# Design review: a helical minibinder against ribosomal protein uL13

A tryptophan on a β-strand is the most distinctive residue of this site on bacterial uL13, a protein of the large ribosomal subunit. The binder is a 79-residue miniprotein.

Target sequence: MKTFSLKNSEVSRDWVVFDASDKILGRFATKIADKLRGKDKPTFTPHVDGGDFVVVINADKVKVTGNKAEQKKYYKHSLYPGGLKEKSYKEVLESTPERIIENAVKGMLPKNKLGKSIIKKLKVYSGSEHPHESQNPSVWNPKI

Starting binder: GEREALLYHLRAKDNYSDAEDPGASAELKVFPYRSAIFYLNKALAAGGDPEILNNLKEFIEAKLAEAEAEDRRERHHHH

The predicted pose of the binder on its target:
């Protein structure tokens, strides 16, 4: 049986916005990864980046349980007074809610060039503002 | 505050780095550049150093304009 194979010139992408307020990270990260990969589309092709753009808002209000909740609190208390040193730059970034969500989703994507392309379509923001209003993203409320 | 401005500045640099990935198509570069500029504006509003931040913002705005022009050419020729 011949498998359908989507070509790059045939890709059509939508934009969706997901509100992370009071959502548990581990439960929605899989849904975001599937949306980015295009698994919800009948034309899904595993080696083609055919998924939609996902904008996550209110990342600062995500619910993190267990060990991740402890890490989130520790981050708030680990910022250095004064100027930033290069080695602490990565520590600060990896502890932000945006990066935590990005890393959770990234862990569910292929560890290759395709996965690097797919993750670029994830845009995460703390708060309700984002610069993608002109793309008219539709509100997306996946069942968890 | 200074902490908030630093975090926004770091997010801007992170998004700029994503846009500079040599494997990214013009379509995939435009939105990271816009995100970088968004975070630079946030850093300015939070009280970050305007000389440093505005210089970086102008630089990234030029990169965004180049990426937008490239994206339009690619979509026009494709369509």

Structures and binding changes here are computed, not measured, and outcomes reflect how a prediction model rates each interface.

At the start, binder helix 1 lies against target Leu79, Tyr89 and Arg99, while helix 2 crosses target Trp15, Phe53 and Tyr125. Each mutant of the binder is compared with its parent, the best design so far.

## Helix 1: the two ends

Replacing Leu6 with Val ranks lower. The leucine only grazes target Leu84, and the valine finds no lasting partner. The contacts explain little, though valine's weaker preference for helices may contribute.

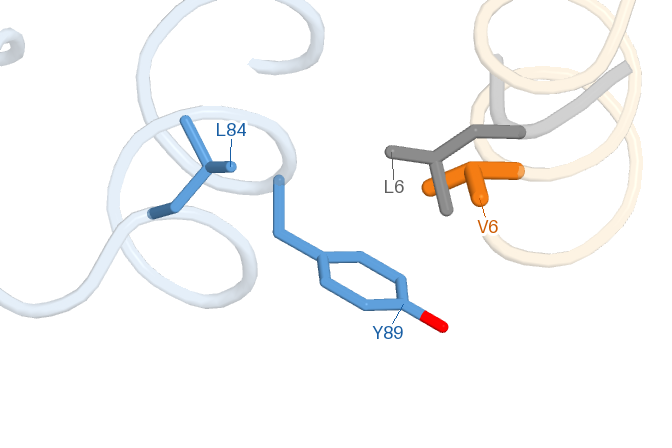
Leu6 to Val near target Leu84 and Tyr89, with the old side chain gray, the new one orange and target residues blue. Only one of the repeated predictions is pictured each time, with dashes for its possible hydrogen bonds; the text goes by what most predictions agree on, which may be fewer bonds.

Asp18 to Tyr, at the far end of the helix, is predicted to be very damaging. The aspartate lies just within reach of target Lys120, whereas the mutant cannot be placed reliably on the target. Added bulk, lost charge or both could be responsible.

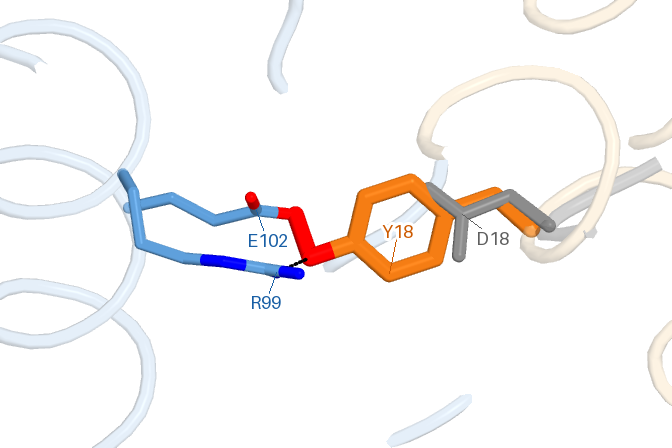
Asp18 to Tyr, with target Arg99 and Glu102.

Asp18 to Gly ranks lower. The glycine backbone hydrogen-bonds to target Lys120, but binder Leu10 loses its packing against target Tyr89. Both replacements at position 18 remove an acid near a lysine, and glycine may also loosen the helix.

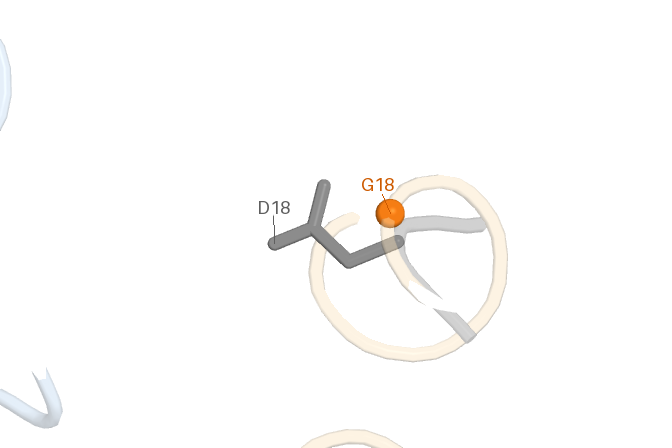
Asp18 to Gly, with no target residue near enough to draw.

## Around target Tyr125 and the middle of helix 1

Together, Ser35 to Leu and Phe38 to Glu rank far lower. In the parent, the serine hydrogen-bonds to target Tyr125, and the phenylalanine rests against that ring and the target loop from Glu129 to Pro131. The mutant has no dependable modelled arrangement. It removes a hydroxyl and puts an acid near target Glu129, and either could explain the drop.

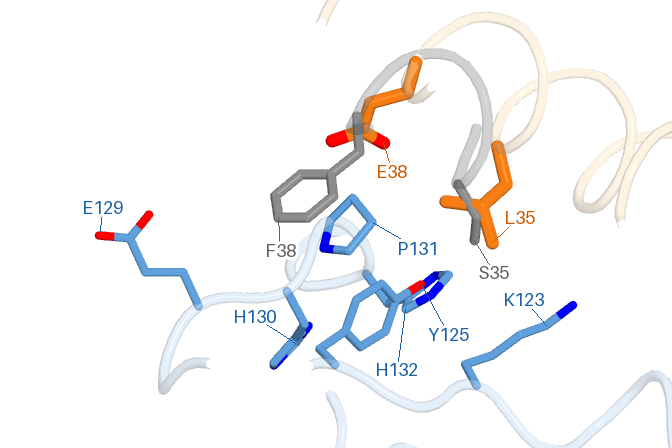
Ser35 to Leu and Phe38 to Glu, with target Tyr125, Glu129 and Pro131.

The pairing of Asp14 to Glu with Tyr39 to Phe is predicted to be advantageous, and both pass into the new parent. The longer acid keeps the salt bridge to target Arg99 and no longer sits close to the like-charged target Glu102. Phe39 gives up a hydrogen bond to the backbone of target Val124 but still lies against Tyr125. Binder Asp18 also gains a salt bridge to target Lys123. Reduced repulsion or a more hydrophobic ring could account for the gain.

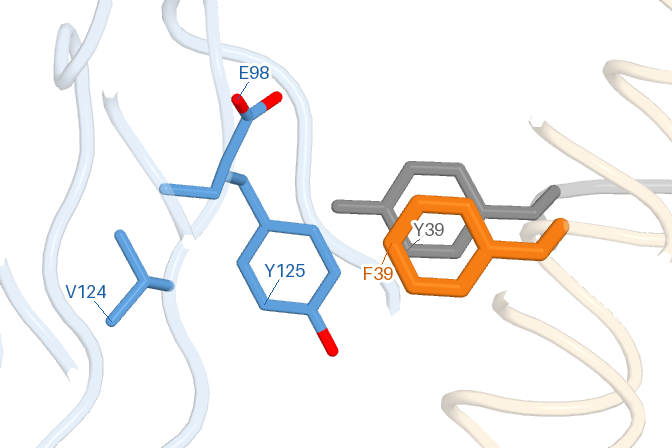
Tyr39 to Phe, with target Glu98, Val124 and Tyr125.

A mutant combining Lys13 to Asn and Ser35 to Ile ranks far lower. Position 13 loses only a marginal contact with target Glu86. Ile35 meets target Lys123 and His132 but cannot hydrogen-bond to Tyr125, and binder Asn15 and Asp18 lose their links to target Lys123. Both mutants lacking Ser35 fare very poorly, which suggests that its small size or hydroxyl matters, although neither isolates it.

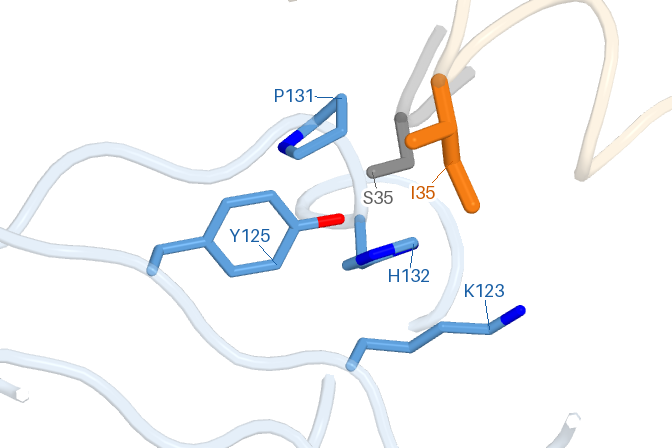
Ser35 to Ile among target Lys123, Tyr125, Pro131 and His132.

## The target's Tyr89 patch and lysine cluster

Arg3 to His, made along with Glu14 back to Asp, is predicted to be harmless, with no gain to carry forward. The histidine keeps the packing against target Tyr89 and adds a hydrogen bond to it, while either acid at position 14 pairs with target Arg99. This hints that Phe39 supplies the earlier gain, unless His3 is masking a cost of the shorter acid.

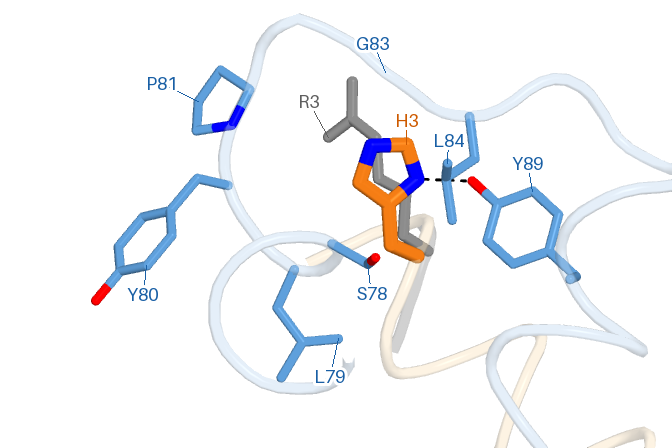
Arg3 to His, with target Leu79, Tyr80 and Tyr89.

Pro32 to Leu ranks higher and joins the parent. The proline only brushes target Lys123, and the leucine is similarly peripheral to Lys120 and Lys123. Nearby, binder Leu28 trades contact with target Phe53 for Lys120. With so little direct contact, the likelier explanation is the backbone: proline lacks the amide hydrogen that a helix uses, so leucine may make helix 2 more regular.

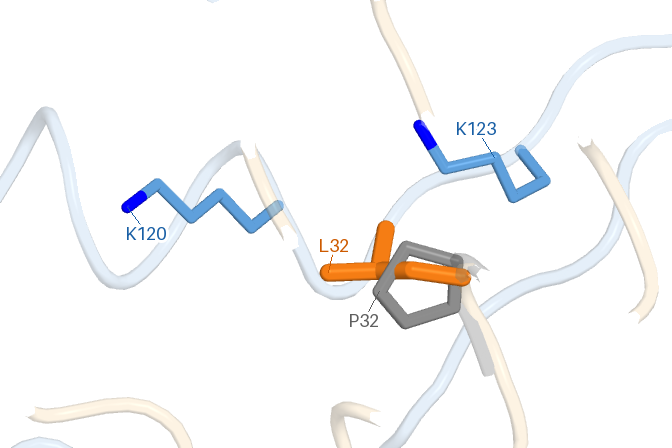
Pro32 to Leu beside target Lys120 and Lys123.

Leu6 to Phe ranks level with the parent and is not kept. In this parent the leucine already leans on target Tyr89, and the larger ring does the same, apparently adding nothing.

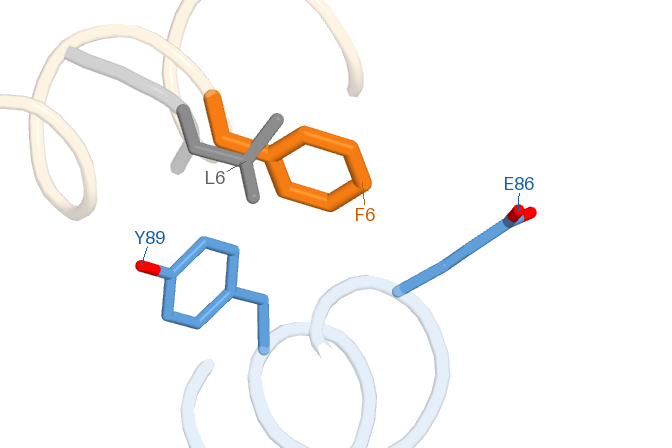
Leu6 to Phe, with target Glu86 and Tyr89.

Changing Leu7 to Ala and Lys13 to Asn is predicted to be harmful. The leucine covers a hydrophobic patch of target Tyr89, Val92 and Leu93, whereas alanine scarcely reaches Leu93. Asn13 also forfeits the salt bridge that the lysine makes to target Glu86 in this parent. Either loss could matter.

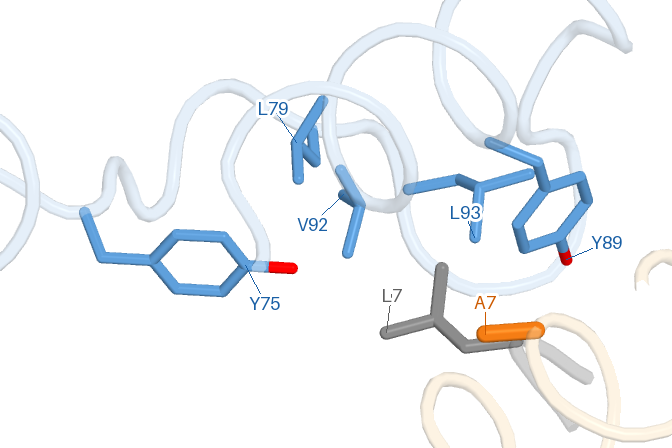
Leu7 to Ala opposite target Tyr89, Val92 and Leu93.

On helix 2, Leu28 to Asp ranks lower. The leucine lies along target Lys120 and Lys121, and the aspartate replaces that packing with a salt bridge to Lys121. Lysines have long hydrocarbon stems, and covering them seems to count for more here than pairing with a charged tip.

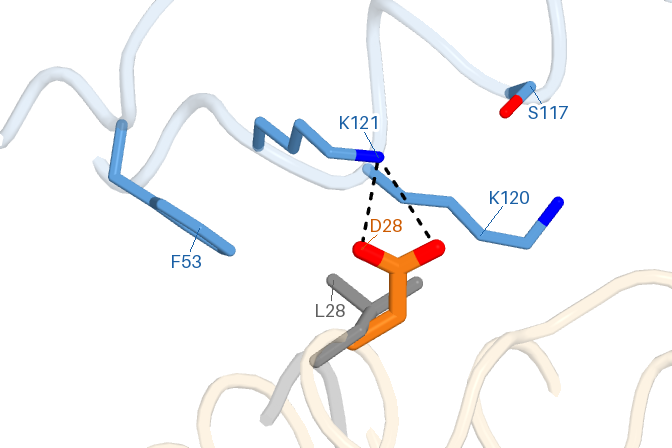
Leu28 to Asp, with target Phe53, Lys120 and Lys121.

Arg3 to Asp is predicted to be tolerated, leaving the rank about the same and the parent in place. Like the arginine, the aspartate contacts target Tyr89, and it adds a hydrogen bond there and packing against target Tyr80. Charge appears unimportant at this position.

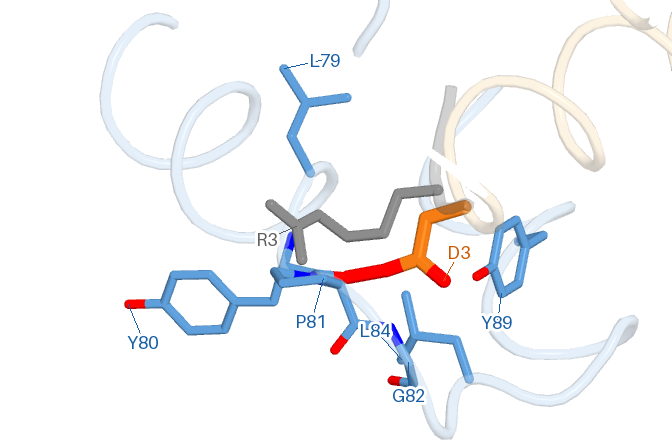
Arg3 to Asp near target Tyr80 and Tyr89.

Asn15 to Asp makes no appreciable difference to the ranking and is not adopted. A hydrogen bond and packing with target Lys123 become a salt bridge, apparently an even exchange.

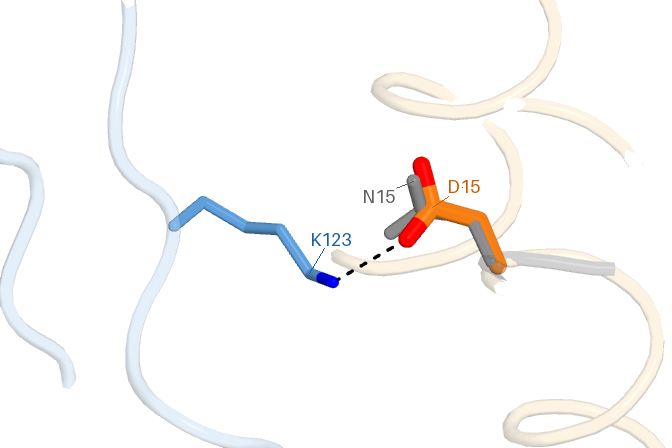
Asn15 to Asp beside target Lys123.

## Helix 2 and the target's aromatic residues

Phe31 to Met is predicted to be helpful, and this mutant becomes the parent. Methionine retains the ring's contacts with target Trp15, Phe53, Lys121, Lys123 and His132, dropping those with Val55 and Leu122. Binder Leu28 meanwhile regains target Phe53. A flexible hydrophobic chain may let the helix settle better, even though it touches less of the target itself.

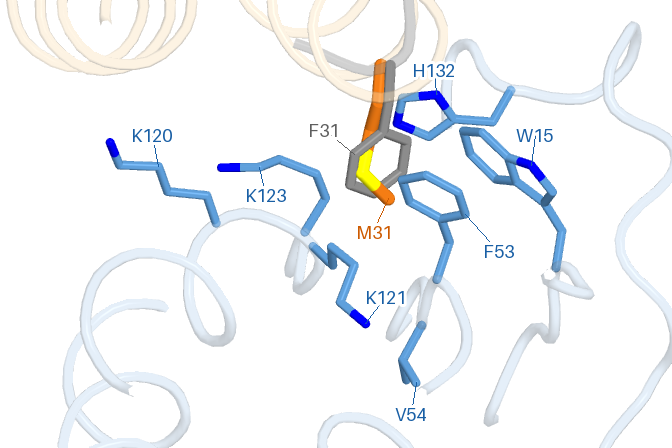
Phe31 to Met among target Trp15, Phe53, Lys121, Lys123 and His132.

Reversing a charge with Glu27 to Lys ranks lower. The glutamate hydrogen-bonds to target Trp15 and rests on Phe53, while the lysine loses the bond and only skims Phe53. The position probably needs an acceptor for the tryptophan's ring NH, which a charged lysine cannot supply.

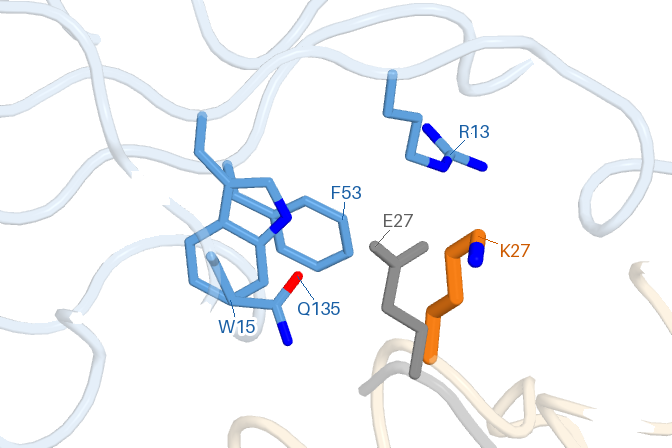
Glu27 to Lys, with target Arg13, Trp15 and Phe53.

Phe38 to Arg is predicted to be severely damaging. The parent's ring sits against target Tyr125, Glu129 and Pro131, but the mutant yields no trustworthy placement, despite the chance of pairing with Glu129. This single replacement suggests that the ring's packing is important, consistent with the earlier double mutant containing Glu38.

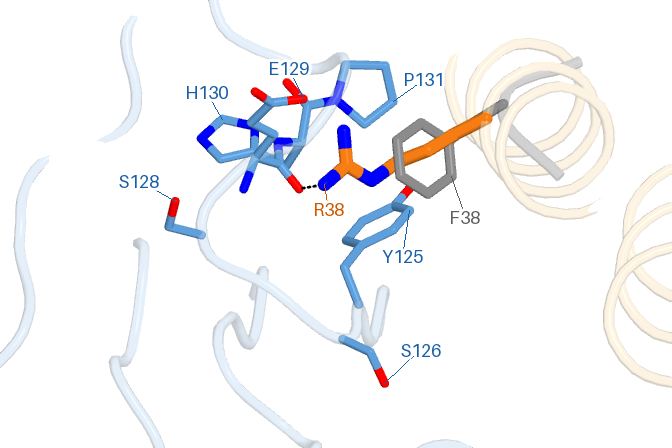
Phe38 to Arg, with target Tyr125, Glu129 and Pro131.

## The whole interface

The best design carries Asp14 to Glu, Phe31 to Met, Pro32 to Leu and Tyr39 to Phe. It ranks far higher than the start, and its interface is predicted with confidence.

Final binder: GEREALLYHLRAKENYSDAEDPGASAELKVMLYRSAIFFLNKALAAGGDPEILNNLKEFIEAKLAEAEAEDRRERHHHH

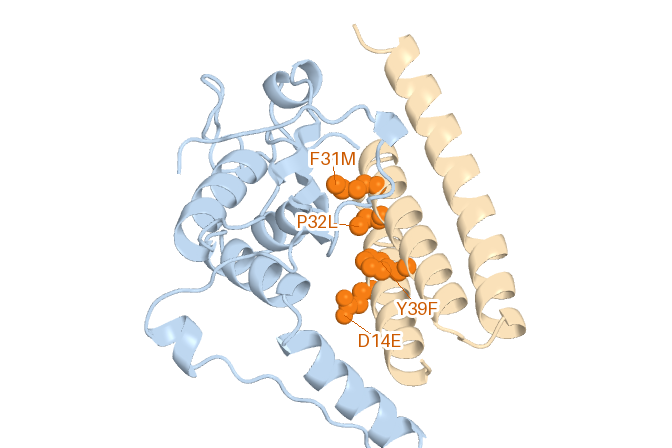
The final complex, with the target pale blue, the binder pale orange and side chains that differ from the start as orange spheres.

The predictions favor a proline-free helix 2 laid across the target's aromatic residues. Near target Trp15 and Phe53, they prefer a hydrogen-bond acceptor at binder position 27, leucine at 28 and methionine over phenylalanine at 31. Around target Tyr125, they favor phenylalanine at binder position 38 and, on the weaker evidence of double mutants, serine at 35 and phenylalanine at 39.

On helix 1, the favored design has Leu7 against the target's Tyr89 patch, an acid at position 14 facing target Arg99, and Asp18 beside target Lys120. Binder positions 3 and 15 accept the polar alternatives tried, and position 6 takes leucine or phenylalanine better than valine.

The predictions argue against charged residues at binder position 38, aspartate at 28, lysine at 27, and tyrosine or glycine at 18. Although the target offers several lysines, swapping in an acid to pair with one brings no predicted gain at binder position 15 and a loss at 28, where it displaces hydrophobic packing.